# Reshaping a minibinder against a Rhodobacterales STAS domain-containing protein

The target was a STAS domain-containing protein from Rhodobacterales, or possibly one domain of it: MSDTTLSLDPKLDLRAAAPLKDAILELRGQDLTLDAAGVTHLGALGLQVIRAAAKTWAADGKTLDLINASNECEDQMILLGFSSKTICQWEAV

The starting design was a minibinder of 73 residues: SNPRKMYKYKVIVAPLTFEDLDHPEKIKVPDESQSIIKYVIWPLTLEEVLARWGLNSPKDARGIIIELVEVIN

Co-folded model of the target and the binder:
Amino acid sequence: MSDTTLSLDPKLDLRAAAPLKDAILELRGQDLTLDAAGVTHLGALGLQVIRAAAKTWAADGKTLDLINASNECEDQMILLGFSSKTICQWEAV
Amino acid sequence: SNPRKMYKYKVIVAPLTFEDLDHPEKIKVPDESQSIIKYVIWPLTLEEVLARWGLNSPKDARGIIIELVEVIN
């Protein structure tokens, strides 16, 4: 069992979206934990990359989790109707 | 203090794919029928909300729209 963690960059915005996507996809095929301890800003496309990853990991039958989000990062997710708990979940219902 | 305004926002989040994200310049205003729609109430003006989310405008072409829909006195 791989215990894989990817540390997220401080600013997950438009310019970071493609590098984040590439880094996540490189780790596809295994359970993955996203470490948000360093995240100071979660932009719209950063969130959308994580959502696309949630769909992909769910389709693969692998777990994706996000941990260590600051209160400020959590507030940014909540503004868009997510939380650190739900942002990595892809559910039909 | 009496007049702390609350602001109700409609937030629309398009369900983008990794393929969409490969072409971020082509991402358009979300189709609401395919999007996650949330209503949130905050004591923040639209400008303050946009700054907190890192958005340059309320109709961000990155698949997110934030619209002020009601001011609650």
């Amino acid at each position: 069992m791989s215990d894989t963690t990817l540390s997220l960059d401080p600013k997950l915005d438009l310019r970071a979206a493609a590098p984040l996507k590439d880094a996540i996809l490189e780790l596809r095929g295994q359970d993955l934990t996203l470490d948000a301890a360093g995240v100071t800003h979660l932009g719209a496309l950063g969130l959308q990359v994580i959502r696309a990853a949630a769909k992909t990991w769910a389709a693969d039958g692998k777990t994706l989790d996000l941990i260590n989000a600051s209160n400020e990062c959590e507030d940014q997710m909540i503004l868009l109707g997510f939380s650190s708990k739900t942002i990595c979940q892809w559910e039909a219902v | 203090s009496n007049p702390r305004k609350m602001y109700k926002y409609k937030v629309i989040v398009a369900p983008l794919t990794f393929e969409d994200l490969d072409h971020p310049e082509k991402i358009k205003v979300p189709d609401e029928s395919q999007s996650i729609i949330k209503y949130v109430i905050w004591p923040l003006t639209l400008e303050e909300v946009l700054a907190r989310w890192g958005l340059n405008s309320p109709k961000d072409a990155r698949g997110i729209i934030i619209e002020l829909v009601e001011v609650i006195n």

Let's begin with the site. The binder's first helix laid Phe18 and Leu21 on a helical surface that included target Leu25, Val49, Ala52 and Ala53, while binder Asp22 formed a salt bridge with target Lys21. A binder loop ran past target Gln48, and the binder's strands and second helix covered a largely nonpolar area around target Ala44, Leu79 and Leu80.

All the structures and outcomes here were predicted by a structural model, so they are plausible but unverified by measurement. Each mutant was made from, and compared with, the best design up to that point, which I'll call the template.

## Arg62→Ala

Arg62→Ala came in as a large predicted regression from the template. The arginine, in a binder loop, had rested against target Leu45, and with alanine there the binder could no longer be placed reliably. Arginine's long aliphatic stem may have helped steady this particular interface.

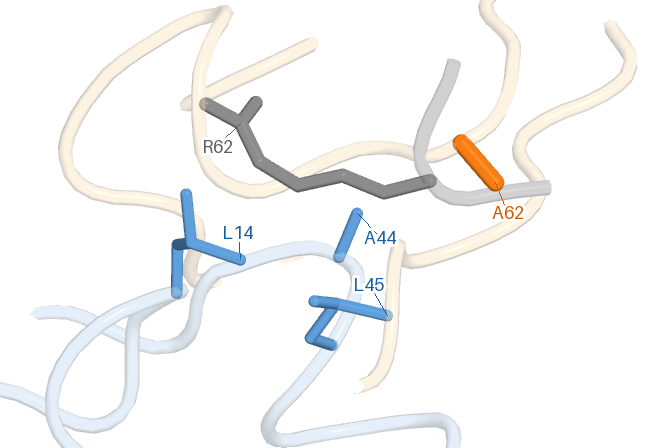
Arg62→Ala overlaid on the template's pose, with the old side chain in gray, the new one in orange, and target Leu14, Ala44 and Leu45 in blue. Throughout, dashed lines are the polar contacts of just the one model drawn; the text goes by what most predictions agree on, which may be fewer bonds.

## Phe18→Arg

Basically, Phe18→Arg pushed predicted binding far downward. The phenyl ring had nestled among target Lys21, Leu25, Ala52, Ala53 and Thr56, whereas the mutant found no convincing way to dock. A charged group was probably costly to bury there, especially beside a lysine.

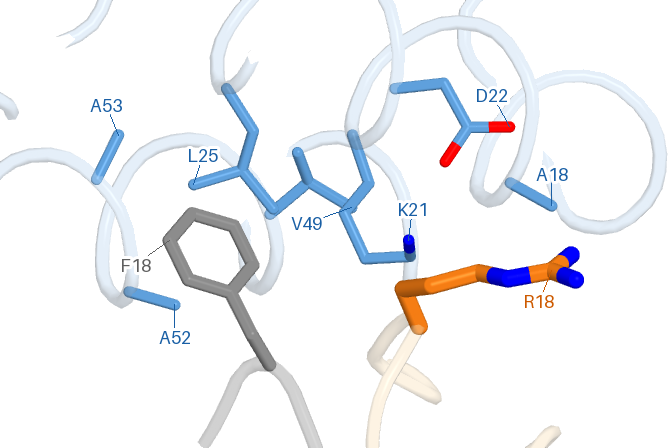
Phe18→Arg overlaid on the template's pose, near target Lys21, Leu25, Ala52 and Ala53.

## Ala14→Phe

With Ala14→Phe, modelled binding came out about equal to the template's. This loop residue hydrogen-bonded to target Gln48 through its backbone both before and after, and the backbone of binder Gly63 gained a bond to the same glutamine. A main-chain contact can survive a change of side chain, which may explain the indifference.

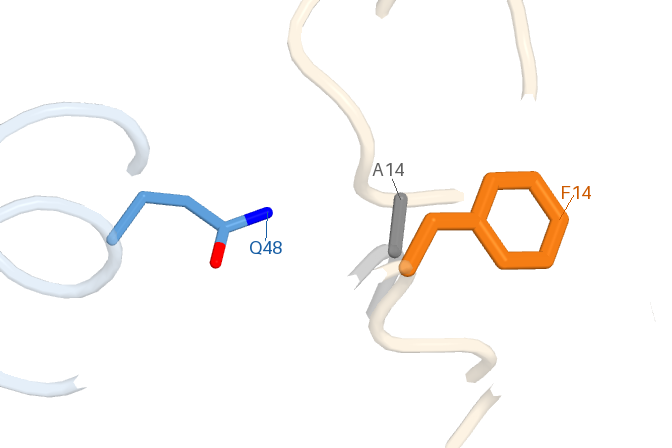
Ala14→Phe beside target Gln48.

## Trp53→Ala

Trp53→Ala registered as a predicted improvement and became the template. From the second helix, the tryptophan had spread over target Leu42, Gly43, Ala44, Leu47, Gln76, Leu79 and Leu80. Alanine traded that packing for a hydrogen bond between its own backbone and that of target Ala44. Binder Val13 also reached target Phe82 and the backbone of binder Arg62 bonded to target Gln48, although binder Ile64 lost target Leu80.

My reading is that the bulky ring had held the two backbones apart. A side chain can touch a great deal and still be in the way.

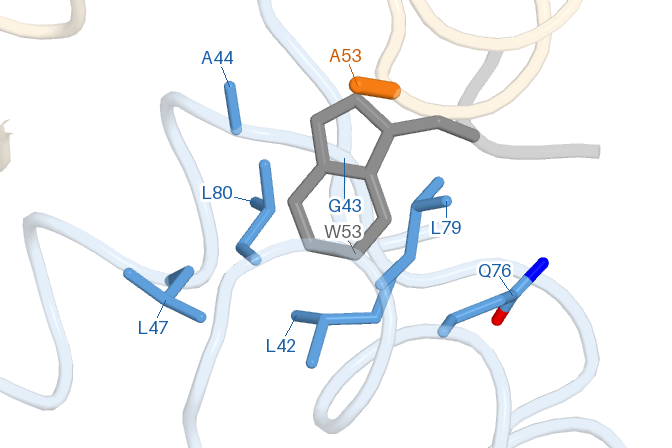
Trp53→Ala among target Leu42, Gly43, Ala44, Leu47, Gln76, Leu79 and Leu80.

## Ile64→Phe

Ile64→Phe moved computed binding essentially nowhere, so isoleucine stayed. On the third strand, the ring kept isoleucine's contacts with target Ala44 and Gln48 and extended to Leu47 and Leu80. However, the backbone of binder Arg62 lost its bond to target Gln48, and the gain and loss may have cancelled.

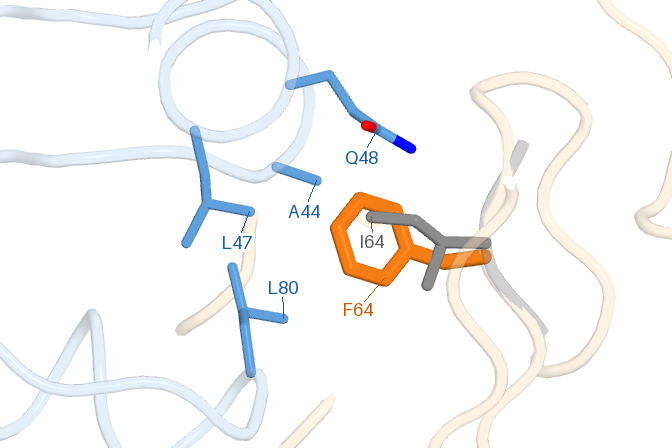
Ile64→Phe with target Ala44, Leu47, Gln48 and Leu80.

## Val49→Phe

With Val49→Phe, predicted binding was about level with the template's. Valine, on the second helix, had touched target Leu79, and phenylalanine reached Leu80 as well. Binder Lys38 picked up target Phe82, and binder Trp42 hydrogen-bonded to the backbone of target Leu79. These additions brought no evident benefit, and the mutation was left behind.

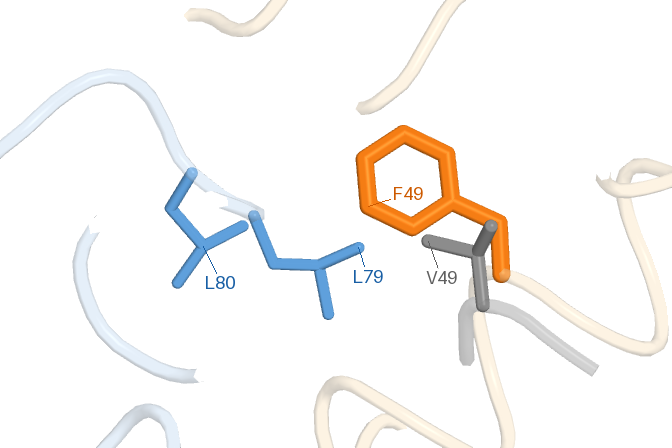
Val49→Phe next to target Leu79 and Leu80.

## Pro15→Met

Pro15→Met amounted to no real change from the template in predicted binding. The loop proline had leaned on target Trp90, and methionine did so too while stretching to Val93. That valine ended the target chain, where a contact may be too mobile to add much.

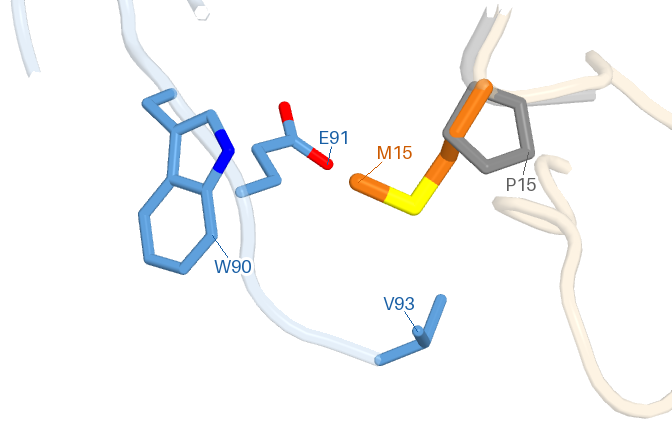
Pro15→Met near target Trp90, Glu91 and Val93.

## Phe18→Trp

Basically, Phe18→Trp left expected binding where it was. The indole occupied much the same hollow, added target Val49, and hydrogen-bonded to target Thr56. Binder Leu21 gained target Leu45, and binder Pro24 met target Leu14 and Leu45, while binder Asp22 lost its packing against target Lys21. Another largely nonpolar aromatic evidently fitted, but the template kept phenylalanine.

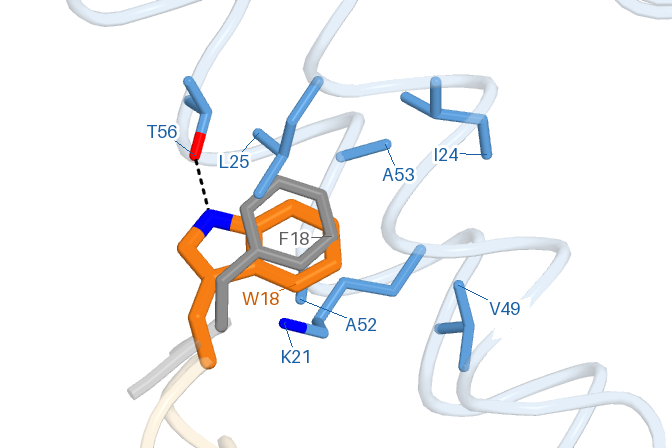
Phe18→Trp among target Lys21, Leu25, Val49, Ala52, Ala53 and Thr56.

## Phe18→Gln

With Phe18→Gln, predicted binding came out far weaker than the template's. The ring that had covered target Leu25, Ala52 and Ala53 was gone, and no dependable complex emerged. Glutamine is neutral, so this suggested that the position needed a broad nonpolar surface, beyond simply avoiding a charge.

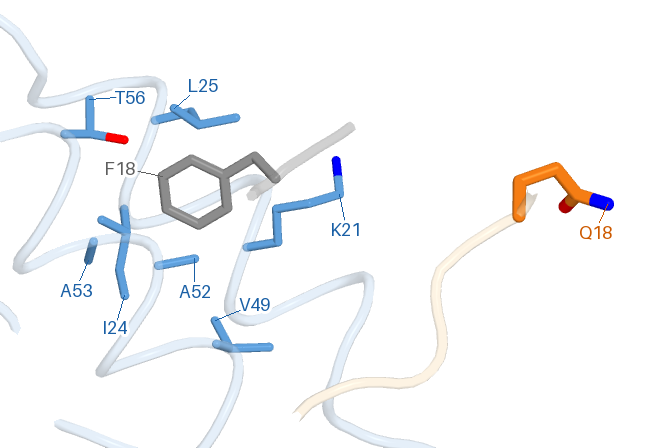
Phe18→Gln overlaid on the template's pose, near target Lys21, Leu25, Ala52, Ala53 and Thr56.

## Leu16→His

Leu16→His marked a large predicted step back from the template. This loop leucine had lain against target Gln48, and with histidine the binder's placement became uncertain. So modest a contact hardly explains the size of the loss, though a flat, polar ring may have disturbed the fit around that glutamine.

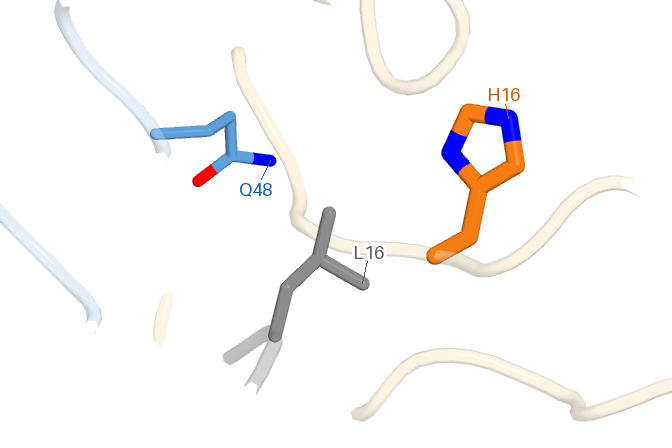
Leu16→His overlaid on the template's pose, beside target Gln48.

## Lys38→Arg

In effect, Lys38→Arg pushed modelled binding neither up nor down. Both side chains reached from the second strand to target Gly81, and in the mutant binder Ile64 regained target Leu80. One long, positively charged residue apparently served as well as the other.

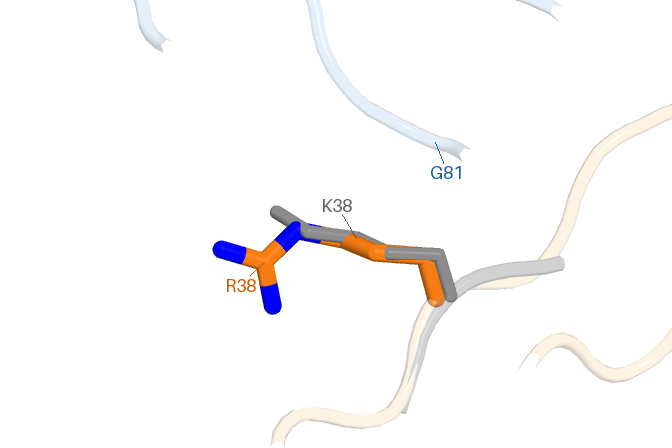
Lys38→Arg next to target Gly81.

## Ile36→Gln

With Ile36→Gln, computed binding roughly matched the template's. This second-strand position exchanged nonpolar contact with target Phe82 for a hydrogen bond to target Arg51, while binder Lys38 took up contact with Phe82. It looked like an even trade, and isoleucine was retained.

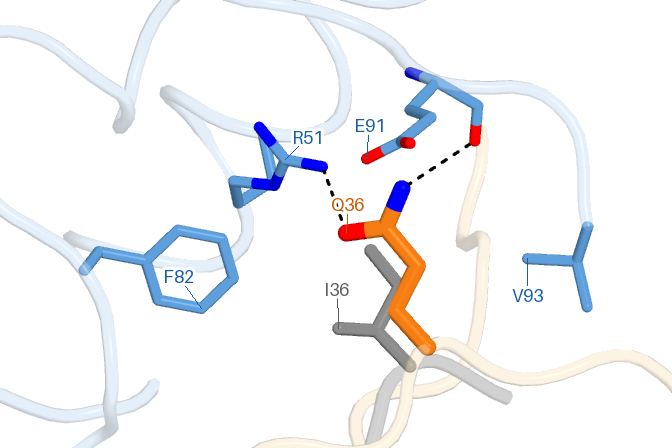
Ile36→Gln with target Arg51, Phe82, Glu91 and Val93.

## Phe18→Tyr

Phe18→Tyr came in as a severe predicted regression from the template. Only a hydroxyl was added to the ring that had sat by target Leu25 and Ala52, yet the binder had no well-defined position. Size alone seems an unlikely cause, since tryptophan had been tolerated. Perhaps the indole could aim its polar group at target Thr56, whereas a hydroxyl at the ring's tip would have been buried without a partner.

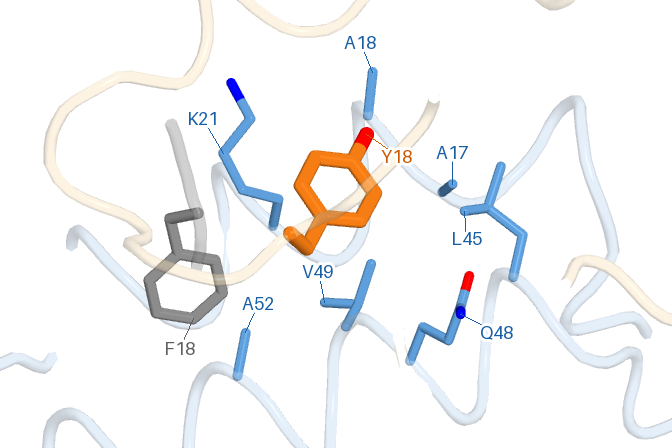
Phe18→Tyr near target Lys21, Leu45, Gln48, Val49 and Ala52.

## Trp42→Ser

Basically, Trp42→Ser pushed predicted binding upward, and the template now carried Trp42→Ser + Trp53→Ala. The tryptophan, on the second strand, had pressed against target Ile78 and Leu79, whereas serine only grazed Leu79. Binder Val40 and Leu44 now met that leucine, and binder Lys38 reached target Phe82. Removing the ring plausibly let smaller aliphatic neighbours settle around the target's helix.

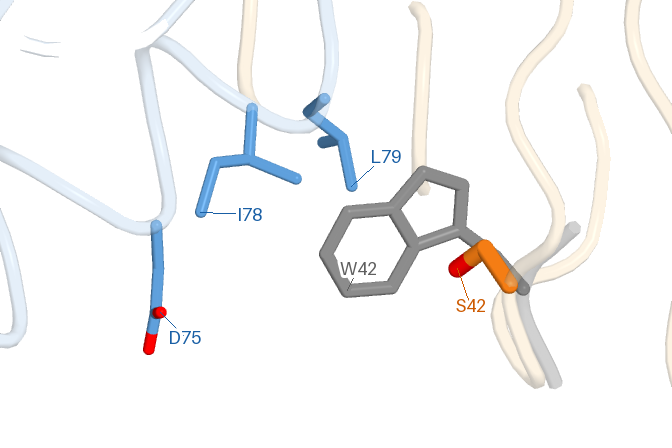
Trp42→Ser beside target Asp75, Ile78 and Leu79.

## Arg62→Ala on the Trp42→Ser + Trp53→Ala template

With Arg62→Ala, modelled binding came out stronger than the template's, and the mutation was carried forward. Alanine preserved the contact with target Leu45 and the backbone hydrogen bond to target Gln48, and it added contact with target Ala44.

Recall that the same mutation had been very damaging in the starting design. With both tryptophans replaced, this loop may have sat close enough for a methyl group to suffice. No mutant showed which of the two replacements made the difference, or whether both were needed.

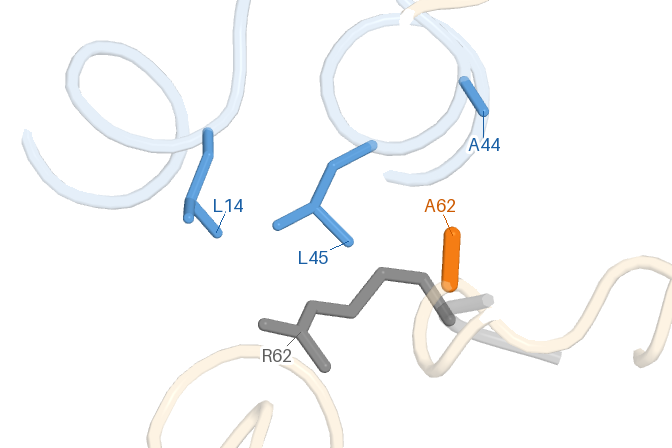
Arg62→Ala with target Leu14, Ala44 and Leu45.

## Leu21→Lys

Leu21→Lys registered as a large predicted regression from the template. The binder's leucine had fitted against target Leu45, Gln48 and Val49, but lysine made no lasting contact. Next door, binder Asp22 lost both its packing and its salt bridge with the target's Lys21.

Binder Thr17 gained target Lys55, binder Phe18 gained target Val49, and binder Ile36 shifted from target Trp90 to Phe82, without making up the loss. A charge facing this mostly nonpolar patch probably unseated the first helix.

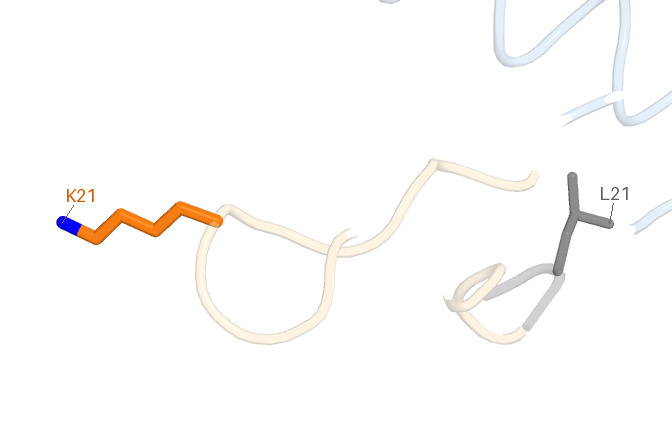
Leu21→Lys, with the template binder overlaid on the mutant's pose and no target residue near enough to draw.

## Val11→Trp

Put simply, Val11→Trp pushed expected binding downward. On the first strand, tryptophan kept valine's contact with target Leu80 and added a hydrogen bond to the backbone of target Leu79, but binder Val13 lost target Phe82. The extra bulk may have lifted the strand, costing more than the new bond returned.

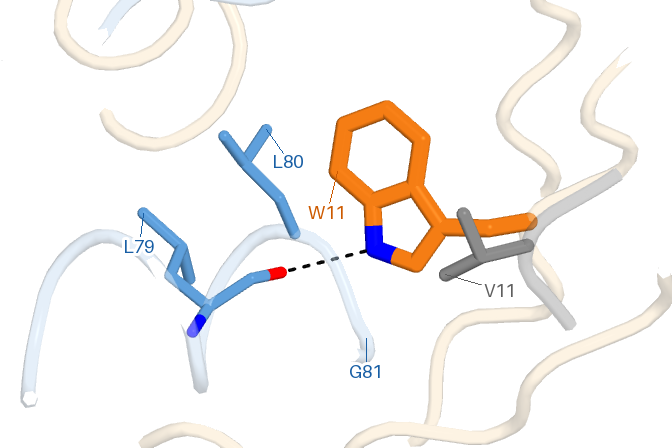
Val11→Trp next to target Leu79, Leu80 and Gly81.

## Ser35→Val

With Ser35→Val, predicted binding came out weaker than the template's. Neither residue at this loop position touched the target consistently, and binder Ile64 even gained target Leu80, so the contacts did not explain the result. A β-branched residue may have suited the loop's shape less well.

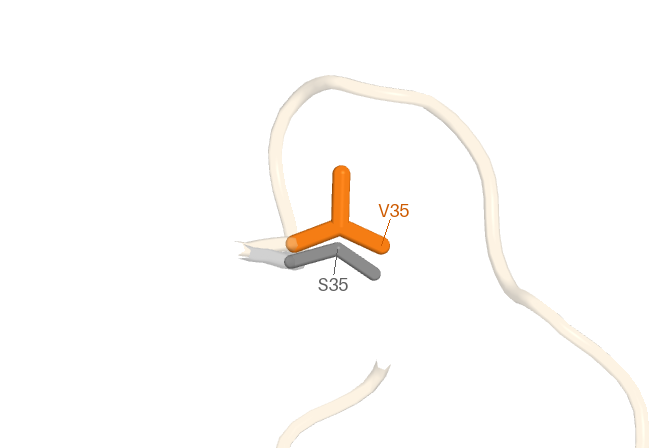
Ser35→Val, with no target residue near enough to draw.

## Trp42→Ser + Trp53→Ala + Arg62→Ala

The best design of the series carried Trp42→Ser + Trp53→Ala + Arg62→Ala: SNPRKMYKYKVIVAPLTFEDLDHPEKIKVPDESQSIIKYVISPLTLEEVLARAGLNSPKDAAGIIIELVEVIN

It ranked far above the starting design in predicted binding, and its interface was modelled with confidence. Each retained mutation had replaced a large side chain with a small one.

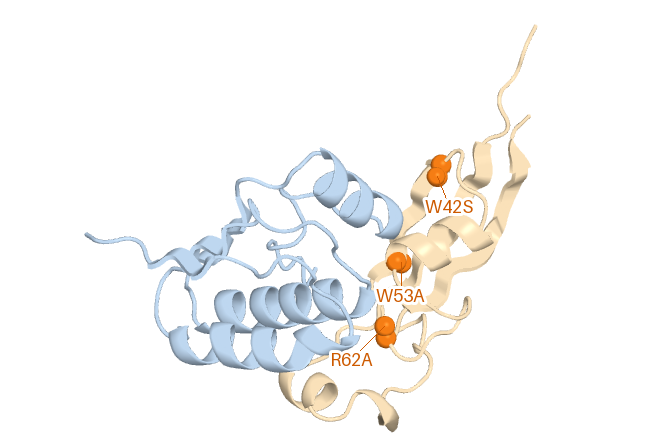
The whole final complex, with the target in pale blue, the binder in pale orange, and the side chains from Trp42→Ser + Trp53→Ala + Arg62→Ala as orange spheres.

## What this target wants from a binder

So what did the predictions favor? First, they favored nonpolar anchors on and beside the binder's first helix. Position 18 needed phenylalanine or tryptophan against target Leu25, Ala52 and Ala53, while arginine, glutamine and even tyrosine fared far worse. Leucine was strongly preferred to histidine at binder position 16 and to lysine at 21. Binder Asp22 kept its salt bridge with target Lys21, although its value was never tested separately.

Second, they favored a close approach of the binder's backbone, which hydrogen-bonded to target Gln48 from positions 14, 62 and 63, and to target Ala44 from position 53. Small residues did better at binder positions 42 and 53, and at 62 only in the template where those two were already small. Around them, binder Val11, Val13, Val40 and Leu44 supplied moderate aliphatic cover for target Leu79, Leu80 and Phe82.

Finally, the predictions argued against tryptophan at binder position 11 and valine at 35, and gave no clear reward for larger side chains at 14, 15, 49 or 64. They favored keeping the hydrophobic anchors and trimming the bulk that seemed to hold the rest of the binder away from the target.